User: The target is the conserved domain protein from Acidobacteriaceae, whose sequence, possibly one domain of it, is: MAIRLMEAWALLLYFDCLMRFGNFEKLYAAVRSCPRRQSSHADLDALCRAMDLACVFYFKRVLCLQRSAATAVMFRRQGYAADLVIGVQLLPFYSHAWVECNGRVVNDRPYVRDKFQVLERC
The starting antibody, numbered sequentially along each chain, is: VH: QVQLVQSGAEVKKPGASVKVSCRASGYNIKYYAMHWVRQAPGQGLEWMGWSLAAAGVTNYTQKFQGRVTLTTDTSINTAYMELSRLRPDDTAVYYCARSIGPFNPFGGLDPWGQGTLVTVSS VL: QSVLTQPPSASGSPGQSVTISCTGTSNNIGGYDYVSWYQHHPGKAPKLMIYEVSKRPSGVPDRFSGSKSGNTASLTVSGLQAEDEADYYCNSAAIGDIVVFGGGTKLTVL

The predicted pose of the binder on its target:
Amino acid sequence: MAIRLMEAWALLLYFDCLMRFGNFEKLYAAVRSCPRRQSSHADLDALCRAMDLACVFYFKRVLCLQRSAATAVMFRRQGYAADLVIGVQLLPFYSHAWVECNGRVVNDRPYVRDKFQVLERC
Amino acid sequence: QVQLVQSGAEVKKPGASVKVSCRASGYNIKYYAMHWVRQAPGQGLEWMGWSLAAAGVTNYTQKFQGRVTLTTDTSINTAYMELSRLRPDDTAVYYCARSIGPFNPFGGLDPWGQGTLVTVSS
Amino acid sequence: QSVLTQPPSASGSPGQSVTISCTGTSNNIGGYDYVSWYQHHPGKAPKLMIYEVSKRPSGVPDRFSGSKSGNTASLTVSGLQAEDEADYYCNSAAIGDIVVFGGGTKLTVL
Repeated sequence: MAIRLMEAWALLLYFDCLMRFGNFEKLYAAVRSCPRRQSSHADLDALCRAMDLACVFYFKRVLCLQRSAATAVMFRRQGYAADLVIGVQLLPFYSHAWVECNGRVVNDRPYVRDKFQVLERC
Repeated sequence: QVQLVQSGAEVKKPGASVKVSCRASGYNIKYYAMHWVRQAPGQGLEWMGWSLAAAGVTNYTQKFQGRVTLTTDTSINTAYMELSRLRPDDTAVYYCARSIGPFNPFGGLDPWGQGTLVTVSS
Repeated sequence: QSVLTQPPSASGSPGQSVTISCTGTSNNIGGYDYVSWYQHHPGKAPKLMIYEVSKRPSGVPDRFSGSKSGNTASLTVSGLQAEDEADYYCNSAAIGDIVVFGGGTKLTVL
């Protein structure tokens, strides 16, 4: 738990910096370029709990894109086939980001896929 | 620096088609809605449509449905507007303009292309 | 015919303030907070002055301000300068995922 918590928090910081000093394209490229490792040692629920706890301890409000980018990378580092998914609602405009593994939403409620029109996945 | 550079002026006969290009630099055209707006002589700005290449979504005013086609070639970062079955009252300056933020087509238009004069006369 | 109604002209003396109105319906200005204003000098591309009702993009002076009440949006230009003489257009998102423009207002600086 402590190692996963530290990893999750570090990833949140990394993507926070990319959002602050970069742009969406740099964040998206960072996630797209992250390879899936060959083996998994951590339970998926334990990874989700570690990320949730890291968000509670983060020093400012964690945005959904930040959290989901970090989660996708953390899952891939543990061998999971995780996709960062970006969806929108057009009027009024809202954007949302979540993570899917094998077609299932893993870090959000399942209905996000029905509520938002998917624009990108990586 | 974000820039939109449009193709040069065109002279067409009634019944022909015109295809105006809009080359983007300084950002990835895939992730930002591109709008097309025209201004006929002595008239105001008239919105024609927008496209968002990431989603494969386009929207047009009803006036232009069936005559206007908006396409994007992301490999060369270029958007196109094709208007068919031209009439003399299609004589106008045609502008491309980018949505100011990623994915949201409604948040304002910045920057604009320099405009392309299309003259339709017999 | 434009969907959004603007006065065809407005004028003011240097240093004064002018407000340009833009009136729509509950299906556009009244229903959404996606109003923007564009300055258009003849022979140049339009320039974004205000977006999302009241936000200024970088490089637009703070003497330009925007607001809305009900179905009416307003652009206020204070401290009027000669270069502010231009056509001004409002636009808004509208039901059906489209955009609608006003007819434009010619601002003259006296």
Structures and outcomes here are all computed, not measured, and the predicted binding effects may be mistaken. What does the mutant with heavy-chain Y31W and light-chain I95E do?

Reply: Together, heavy-chain Y31W and light-chain I95E are expected to enhance affinity, so this mutant becomes the parent sequence. Heavy-chain Y31 lies against target F24, E25, Y28 and E120 and hydrogen-bonds to target R32. W31 keeps all four neighbours but moves its hydrogen bond to target E25. Light-chain I95 only grazes target L91, and E95 has no steady contact. The larger aromatic surface of tryptophan may suit this patch, though the pair doesn't show which mutation matters.

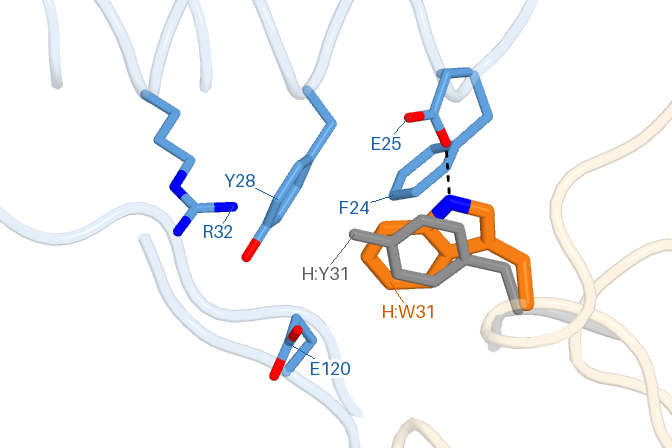
Heavy-chain Y31W with target F24, E25, Y28, R32 and E120; the old side chain is gray, the new one orange and the target's residues blue. Only one of the repeated predictions is pictured each time, with dashes for its possible hydrogen bonds; the discussion ignores those that don't recur across predictions.

User: Next, heavy-chain F103I with light-chain Y32W. What happens?

Reply: Heavy-chain F103I plus light-chain Y32W is predicted to diminish binding, and the parent sequence stays. F103 is surrounded by target F24, I86, F93 and L119; I103 keeps only F93 and L119. On the light chain, Y32 rests on target L91, and W32 adds target P92. The smaller, non-aromatic isoleucine probably fills the greasy site less well, and the extra tryptophan contact doesn't make up for it.

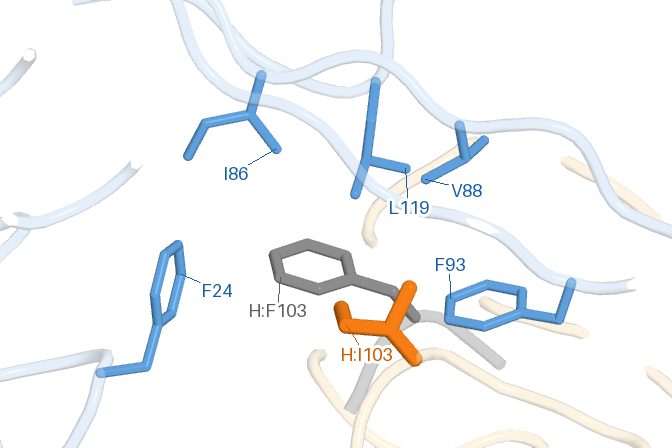
Heavy-chain F103I beside target F24, I86, V88, F93 and L119.

User: And heavy-chain A55F combined with heavy-chain F103V?

Reply: Predicted binding is reduced for heavy-chain A55F with F103V, so neither is carried forward. A55 touches only target L119, whereas F55 reaches V88, L90, Q117 and L119. Meanwhile V103 retains target F93 and L119 but gives up F24 and I86. One reading is that new contact at 55 can't replace what the large aromatic ring supplies at 103, although the mutations are not separated.

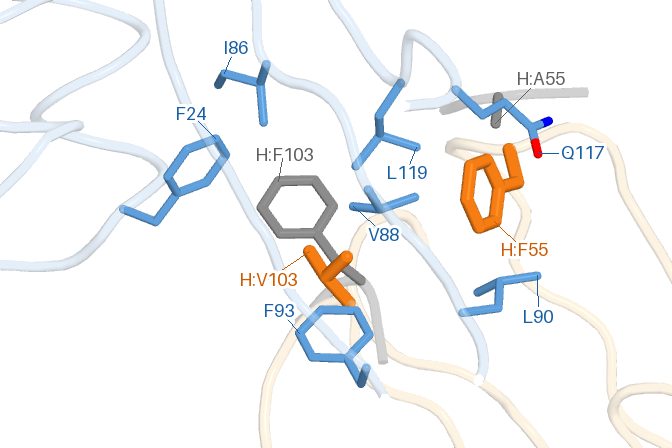
Heavy-chain A55F and F103V with target F24, I86, V88, L90, F93, Q117 and L119.

User: What about heavy-chain N104R and heavy-chain F106Y?

Reply: The mutant carrying heavy-chain N104R and F106Y is expected to hurt affinity, and the parent sequence is unchanged. In the parent, N104 sits against target F93, and F106 against target L90 and L91. The model gives no reliable placement for R104 or Y106, so contacts can't explain the loss. A plausible factor is the added polarity, since both residues face hydrophobic target side chains.

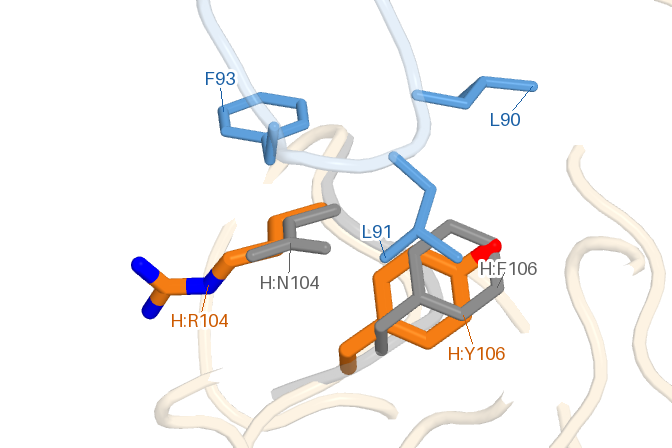
Heavy-chain N104R and F106Y near target L90, L91 and F93.

User: Now heavy-chain W31Y with light-chain Y34D?

Reply: Heavy-chain W31Y and light-chain Y34D are predicted to destabilize the complex, so W31 and Y34 stay in the parent sequence. Y31 still meets target F24, E25 and E120, but loses Y28 and the hydrogen bond to E25. Light-chain Y34 rests on target L91 and its side chain hydrogen-bonds to the backbone of target F93; D34 merely brushes L91. The shorter, charged aspartate probably suits this greasy spot poorly. How much each mutation contributes is unknown.

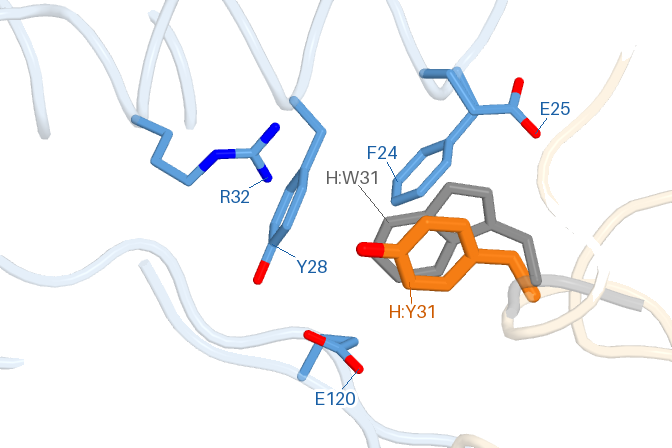
Heavy-chain W31Y with target F24, E25, Y28, R32 and E120.

User: What do heavy-chain I100T and heavy-chain P102Y do together?

Reply: Heavy-chain I100T with P102Y is predicted to boost binding by a large margin, and the double mutant becomes the parent sequence. Neither I100 nor T100 has a steady target contact. P102 has none either, but Y102 lies against target F24 and E25. Nearby, heavy-chain A54 and F103 now touch target E120, and P105 touches target F93. In exchange, N28 loses its contacts with target E25, and W31 loses its hydrogen bond there. The new aromatic contact at 102 is the likeliest source of the gain, but I100T isn't tested alone.

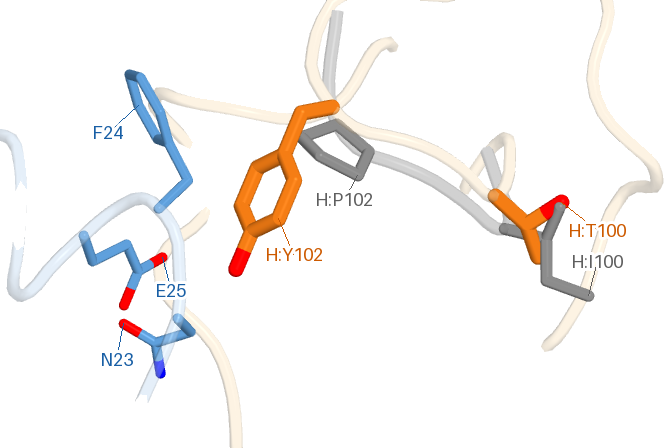
Heavy-chain I100T and P102Y with target N23, F24 and E25.

User: On that parent, what does heavy-chain Y102F do by itself?

Reply: Heavy-chain Y102F is expected to reduce affinity severely, so Y102 remains. F102 still covers target F24 but no longer E25. N28 regains its contacts with target E25, and W31 its hydrogen bond to that residue, yet the prediction still falls. Only a hydroxyl separates tyrosine from phenylalanine, so that polar group seems to matter beside charged E25. No hydrogen bond from Y102 is listed, however, so its exact role is unclear.

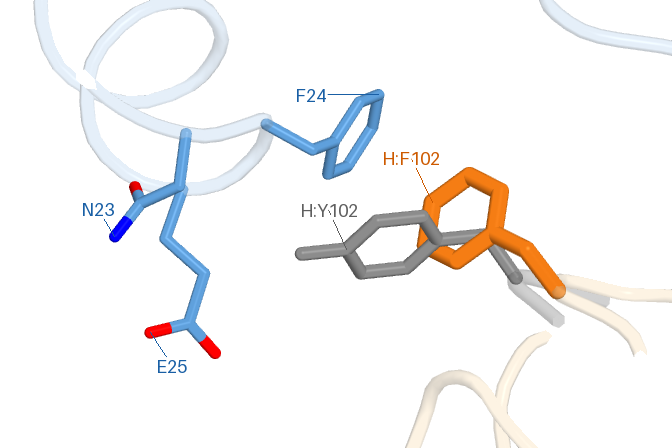
Heavy-chain Y102F with target N23, F24 and E25.

User: And heavy-chain Y102K with light-chain Y34F?

Reply: With heavy-chain Y102K and light-chain Y34F, binding is predicted to be far weaker, and the parent sequence holds. Y102 contacts target F24 and E25. Light-chain Y34 touches target L91 and P92 and hydrogen-bonds through its side chain to the backbone of F93. Neither replacement is placed reliably, so the new contacts are unknown. Phenylalanine at light-chain 34 does lack the hydroxyl needed for that hydrogen bond, which may be part of the cost.

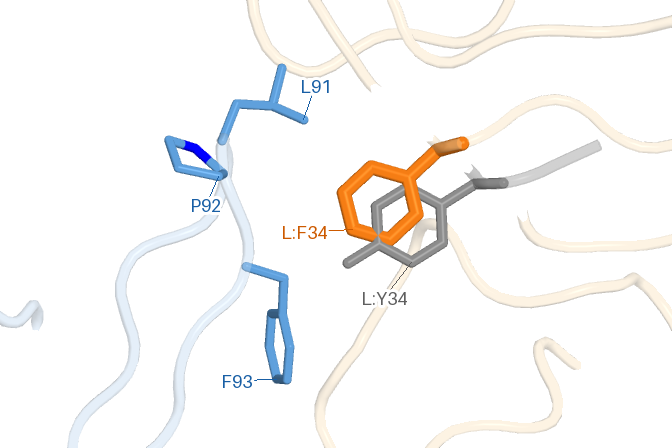
Light-chain Y34F with target L91, P92 and F93.

User: Heavy-chain V57A together with heavy-chain Y102F?

Reply: Heavy-chain V57A plus Y102F is predicted to destabilize the complex strongly; the parent sequence stays. V57 lightly grazes target Q117 and L119, while A57 has no steady contact. F102 again keeps target F24 and loses E25. N28 and W31 recover hydrogen bonds to target E25, but F103 loses E120 and P105 loses F93. Since Y102F alone already has a large predicted cost, losing the tyrosine hydroxyl may account for much of this, and V57A's share can't be read.

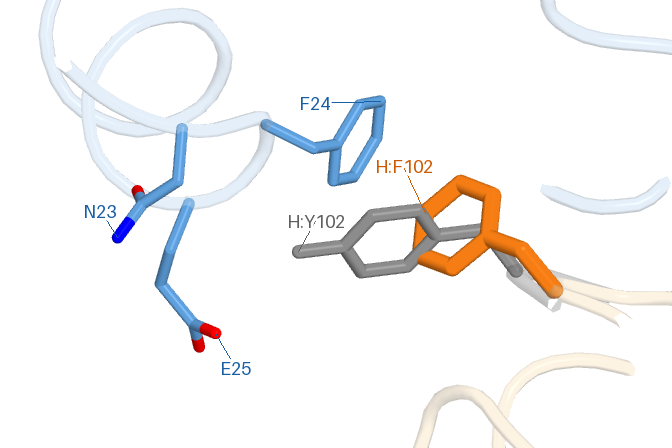
Heavy-chain Y102F, from the mutant that also carries V57A, with target N23, F24 and E25.

User: What does heavy-chain F106L do alone?

Reply: Predicted binding is greatly reduced by heavy-chain F106L, so F106 is kept. F106 lies on target L90 and L91; L106 has no steady contact with the target. Other contacts go too: A54 and F103 both leave target E120, and Y102 leaves E25, while N28 regains E25. Leucine is hydrophobic but smaller and not aromatic, which suggests that greasiness alone isn't enough here.

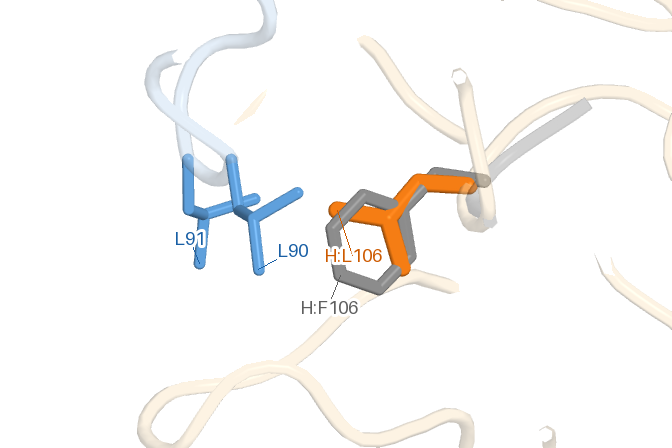
Heavy-chain F106L with target L90 and L91.

User: And heavy-chain F103E with light-chain D97E?

Reply: Heavy-chain F103E with light-chain D97E is expected to hurt badly, and the parent sequence is retained. F103 nestles among target F24, I86, F93, L119 and E120, while light-chain D97 touches target L90. Neither new side chain has a dependable modelled position. A negative charge at 103 likely fits poorly among hydrophobic residues and near the like-charged E120.

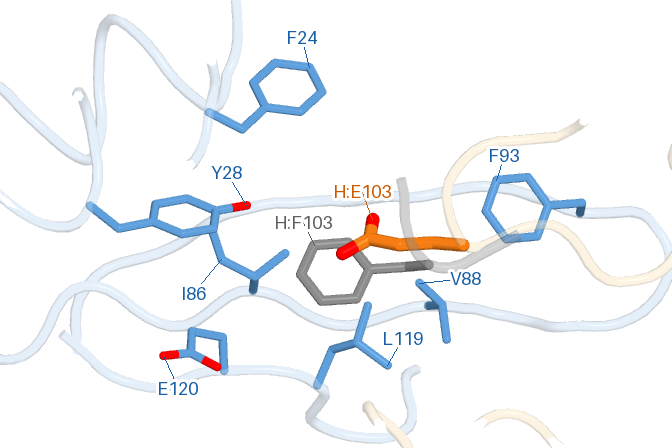
Heavy-chain F103E with target F24, Y28, I86, V88, F93, L119 and E120.

User: Heavy-chain Y102I and light-chain E95M?

Reply: The mutant with heavy-chain Y102I and light-chain E95M is predicted to bind less well, leaving the parent sequence in place. I102 keeps target F24 but loses E25, and F103 lets go of E120. N28 and W31 gain hydrogen bonds to target E25. At light-chain 95, both glutamate and methionine only graze target L91. Isoleucine's lack of an aromatic ring and a polar group is a likely contributor, though the mutations come as a pair.

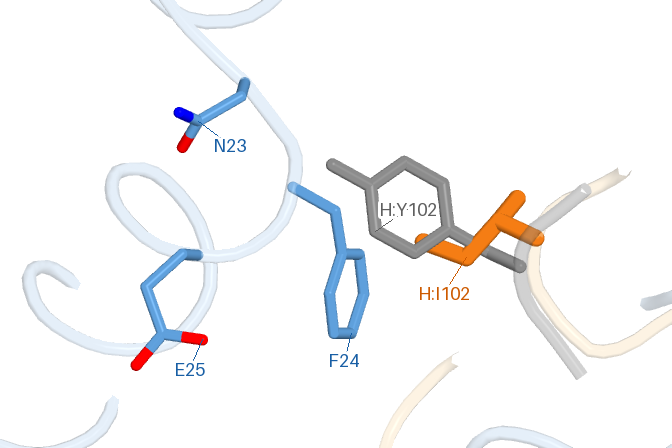
Heavy-chain Y102I with target N23, F24 and E25.

User: What about heavy-chain V57M and light-chain D97E?

Reply: For heavy-chain V57M with light-chain D97E, predicted binding is essentially unchanged, and the parent sequence is not replaced. M57 makes fuller contact with target L90 and Q117 than V57 has with Q117 and L119. E97 stays on target L90, just as D97 does. Aspartate and glutamate share the same charge, so the light-chain swap is conservative; the contact gained at 57 brings no clear predicted benefit.

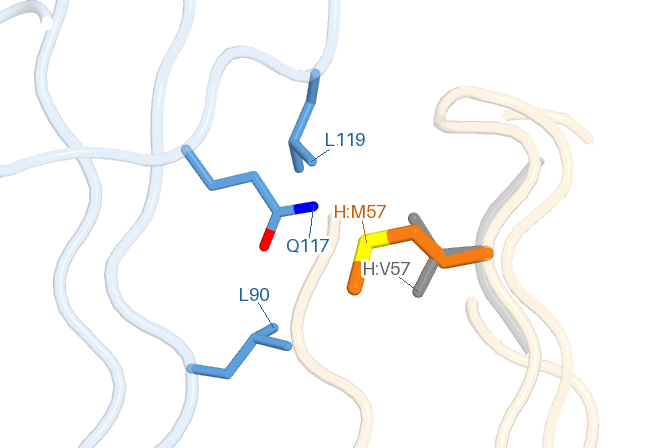
Heavy-chain V57M with target L90, Q117 and L119.

User: Heavy-chain F103I, this time without another mutation?

Reply: Heavy-chain F103I alone is predicted to diminish binding sharply, so F103 stays. I103 holds on to target F93 and L119 but loses F24, I86 and E120. Heavy-chain A54 also loses target E120, and Y102 loses E25. With no second mutation to share the blame, the likely problem is isoleucine's smaller, non-aromatic side chain.

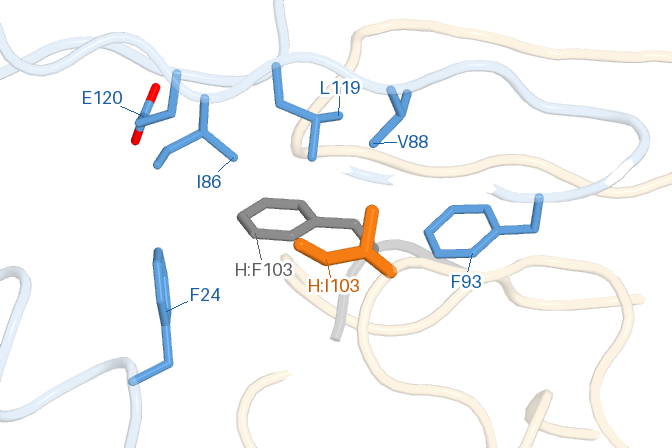
Heavy-chain F103I with target F24, I86, V88, F93, L119 and E120.

User: Heavy-chain F103H with heavy-chain N104Y?

Reply: Heavy-chain F103H and N104Y are expected to reduce affinity heavily, and the parent sequence remains. F103 gives up its place among target F24, I86, F93, L119 and E120, and N104 its contact with F93. The model doesn't settle on a position for H103 or Y104, so the contacts leave the result unexplained. Histidine is aromatic but more polar than phenylalanine, a probable drawback in this greasy site.

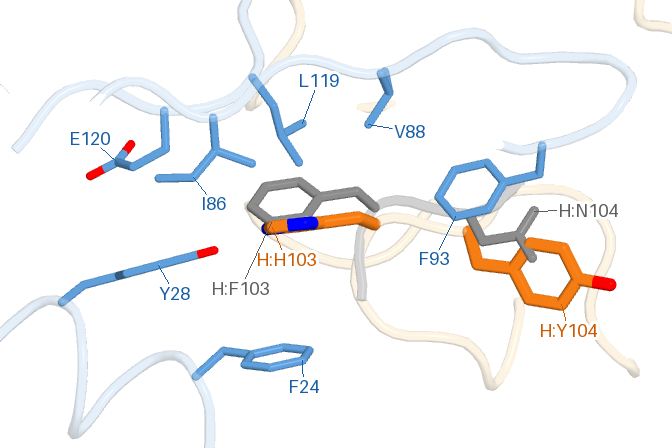
Heavy-chain F103H and N104Y with target F24, Y28, I86, V88, F93, L119 and E120.

User: What does heavy-chain A54K do?

Reply: Heavy-chain A54K is predicted to stabilize the complex, and this mutant becomes the parent sequence. A54 touches target E120. K54 gives up that contact, but its side chain hydrogen-bonds to the backbone of target V118 and lies along L119. Heavy-chain V57 also settles on L119, while A55 leaves it. Lysine's longer, polar-tipped side chain probably allows a bond that alanine cannot make.

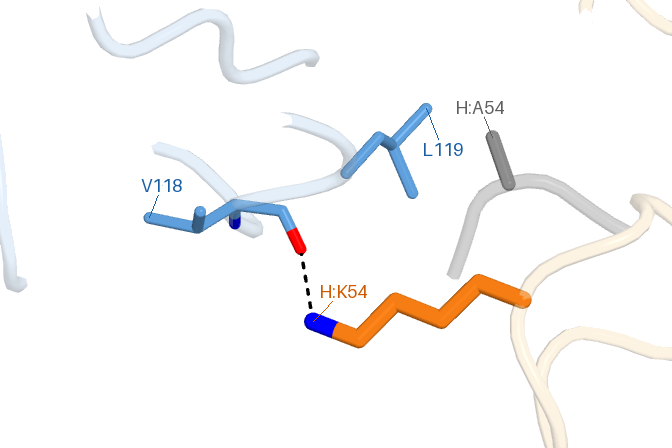
Heavy-chain A54K with target V118 and L119, the old binder laid onto the new pose.

User: And heavy-chain F106V on this parent?

Reply: Heavy-chain F106V is predicted to weaken binding greatly, so F106 is kept. The phenylalanine covers target L90 and L91, whereas V106 has no trustworthy modelled position. Valine is much smaller and lacks the ring, so it probably covers those leucines poorly.

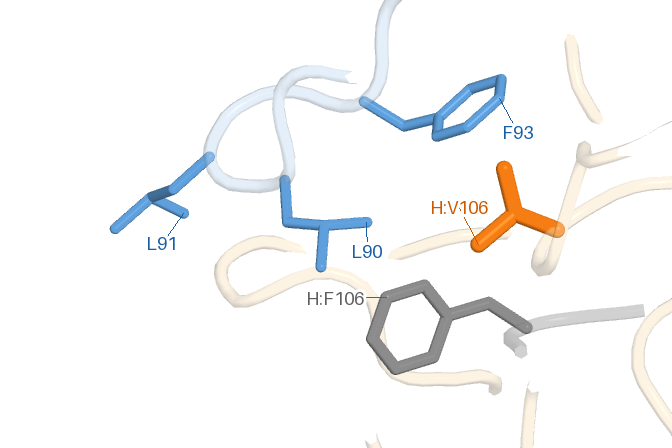
Heavy-chain F106V with target L90, L91 and F93.

User: Which design is best overall, and what does this target want from a binder?

Reply: The best is the A54K mutant, which carries heavy-chain Y31W, A54K, I100T and P102Y and light-chain I95E. It is predicted to bind far better than the starting antibody. Its sequence is: VH: QVQLVQSGAEVKKPGASVKVSCRASGYNIKWYAMHWVRQAPGQGLEWMGWSLAKAGVTNYTQKFQGRVTLTTDTSINTAYMELSRLRPDDTAVYYCARSTGYFNPFGGLDPWGQGTLVTVSS VL: QSVLTQPPSASGSPGQSVTISCTGTSNNIGGYDYVSWYQHHPGKAPKLMIYEVSKRPSGVPDRFSGSKSGNTASLTVSGLQAEDEADYYCNSAAEGDIVVFGGGTKLTVL

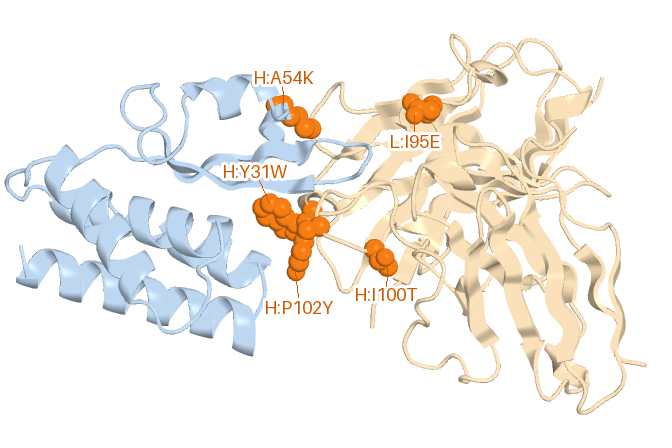
The whole final complex, with the target pale blue, the binder pale orange and the side chains that differ from the start as orange spheres.

The predictions favor large aromatic side chains in the third heavy-chain loop. F103 fills the site formed by target F24, I86, F93 and L119: isoleucine alone is costly there, and valine, glutamate and histidine appear only in weaker pairs. F106 covers target L90 and L91, and neither leucine nor valine replaces it. Tyrosine with F106 comes only alongside N104R, so its own effect is open.

At heavy-chain 102, beside target F24 and E25, the favored residue is tyrosine, with both ring and hydroxyl. Phenylalanine alone loses much of the predicted gain, and lysine and isoleucine fare poorly in pairs. At 31, tryptophan looks better than tyrosine, but both comparisons include a light-chain mutation. At 54, a long side chain that can hydrogen-bond to the backbone of target V118 is favored over alanine.

On the light chain, Y34 pairs ring contact with a hydrogen bond to the backbone of target F93; aspartate and phenylalanine there appear only in weaker pairs. Heavy-chain 57 and light-chain 97 look more tolerant, since V57M with D97E changes little. Heavy-chain K30 forms a salt bridge with target E120 and is never varied, so keeping it is simply the cautious choice.

What to avoid, on these predictions, is shrinking F103 or F106, putting charge at 103, or removing the hydroxyl from Y102. Extra contact isn't a reliable guide by itself: A55F and V57M both add it without a predicted gain in the pairs tried.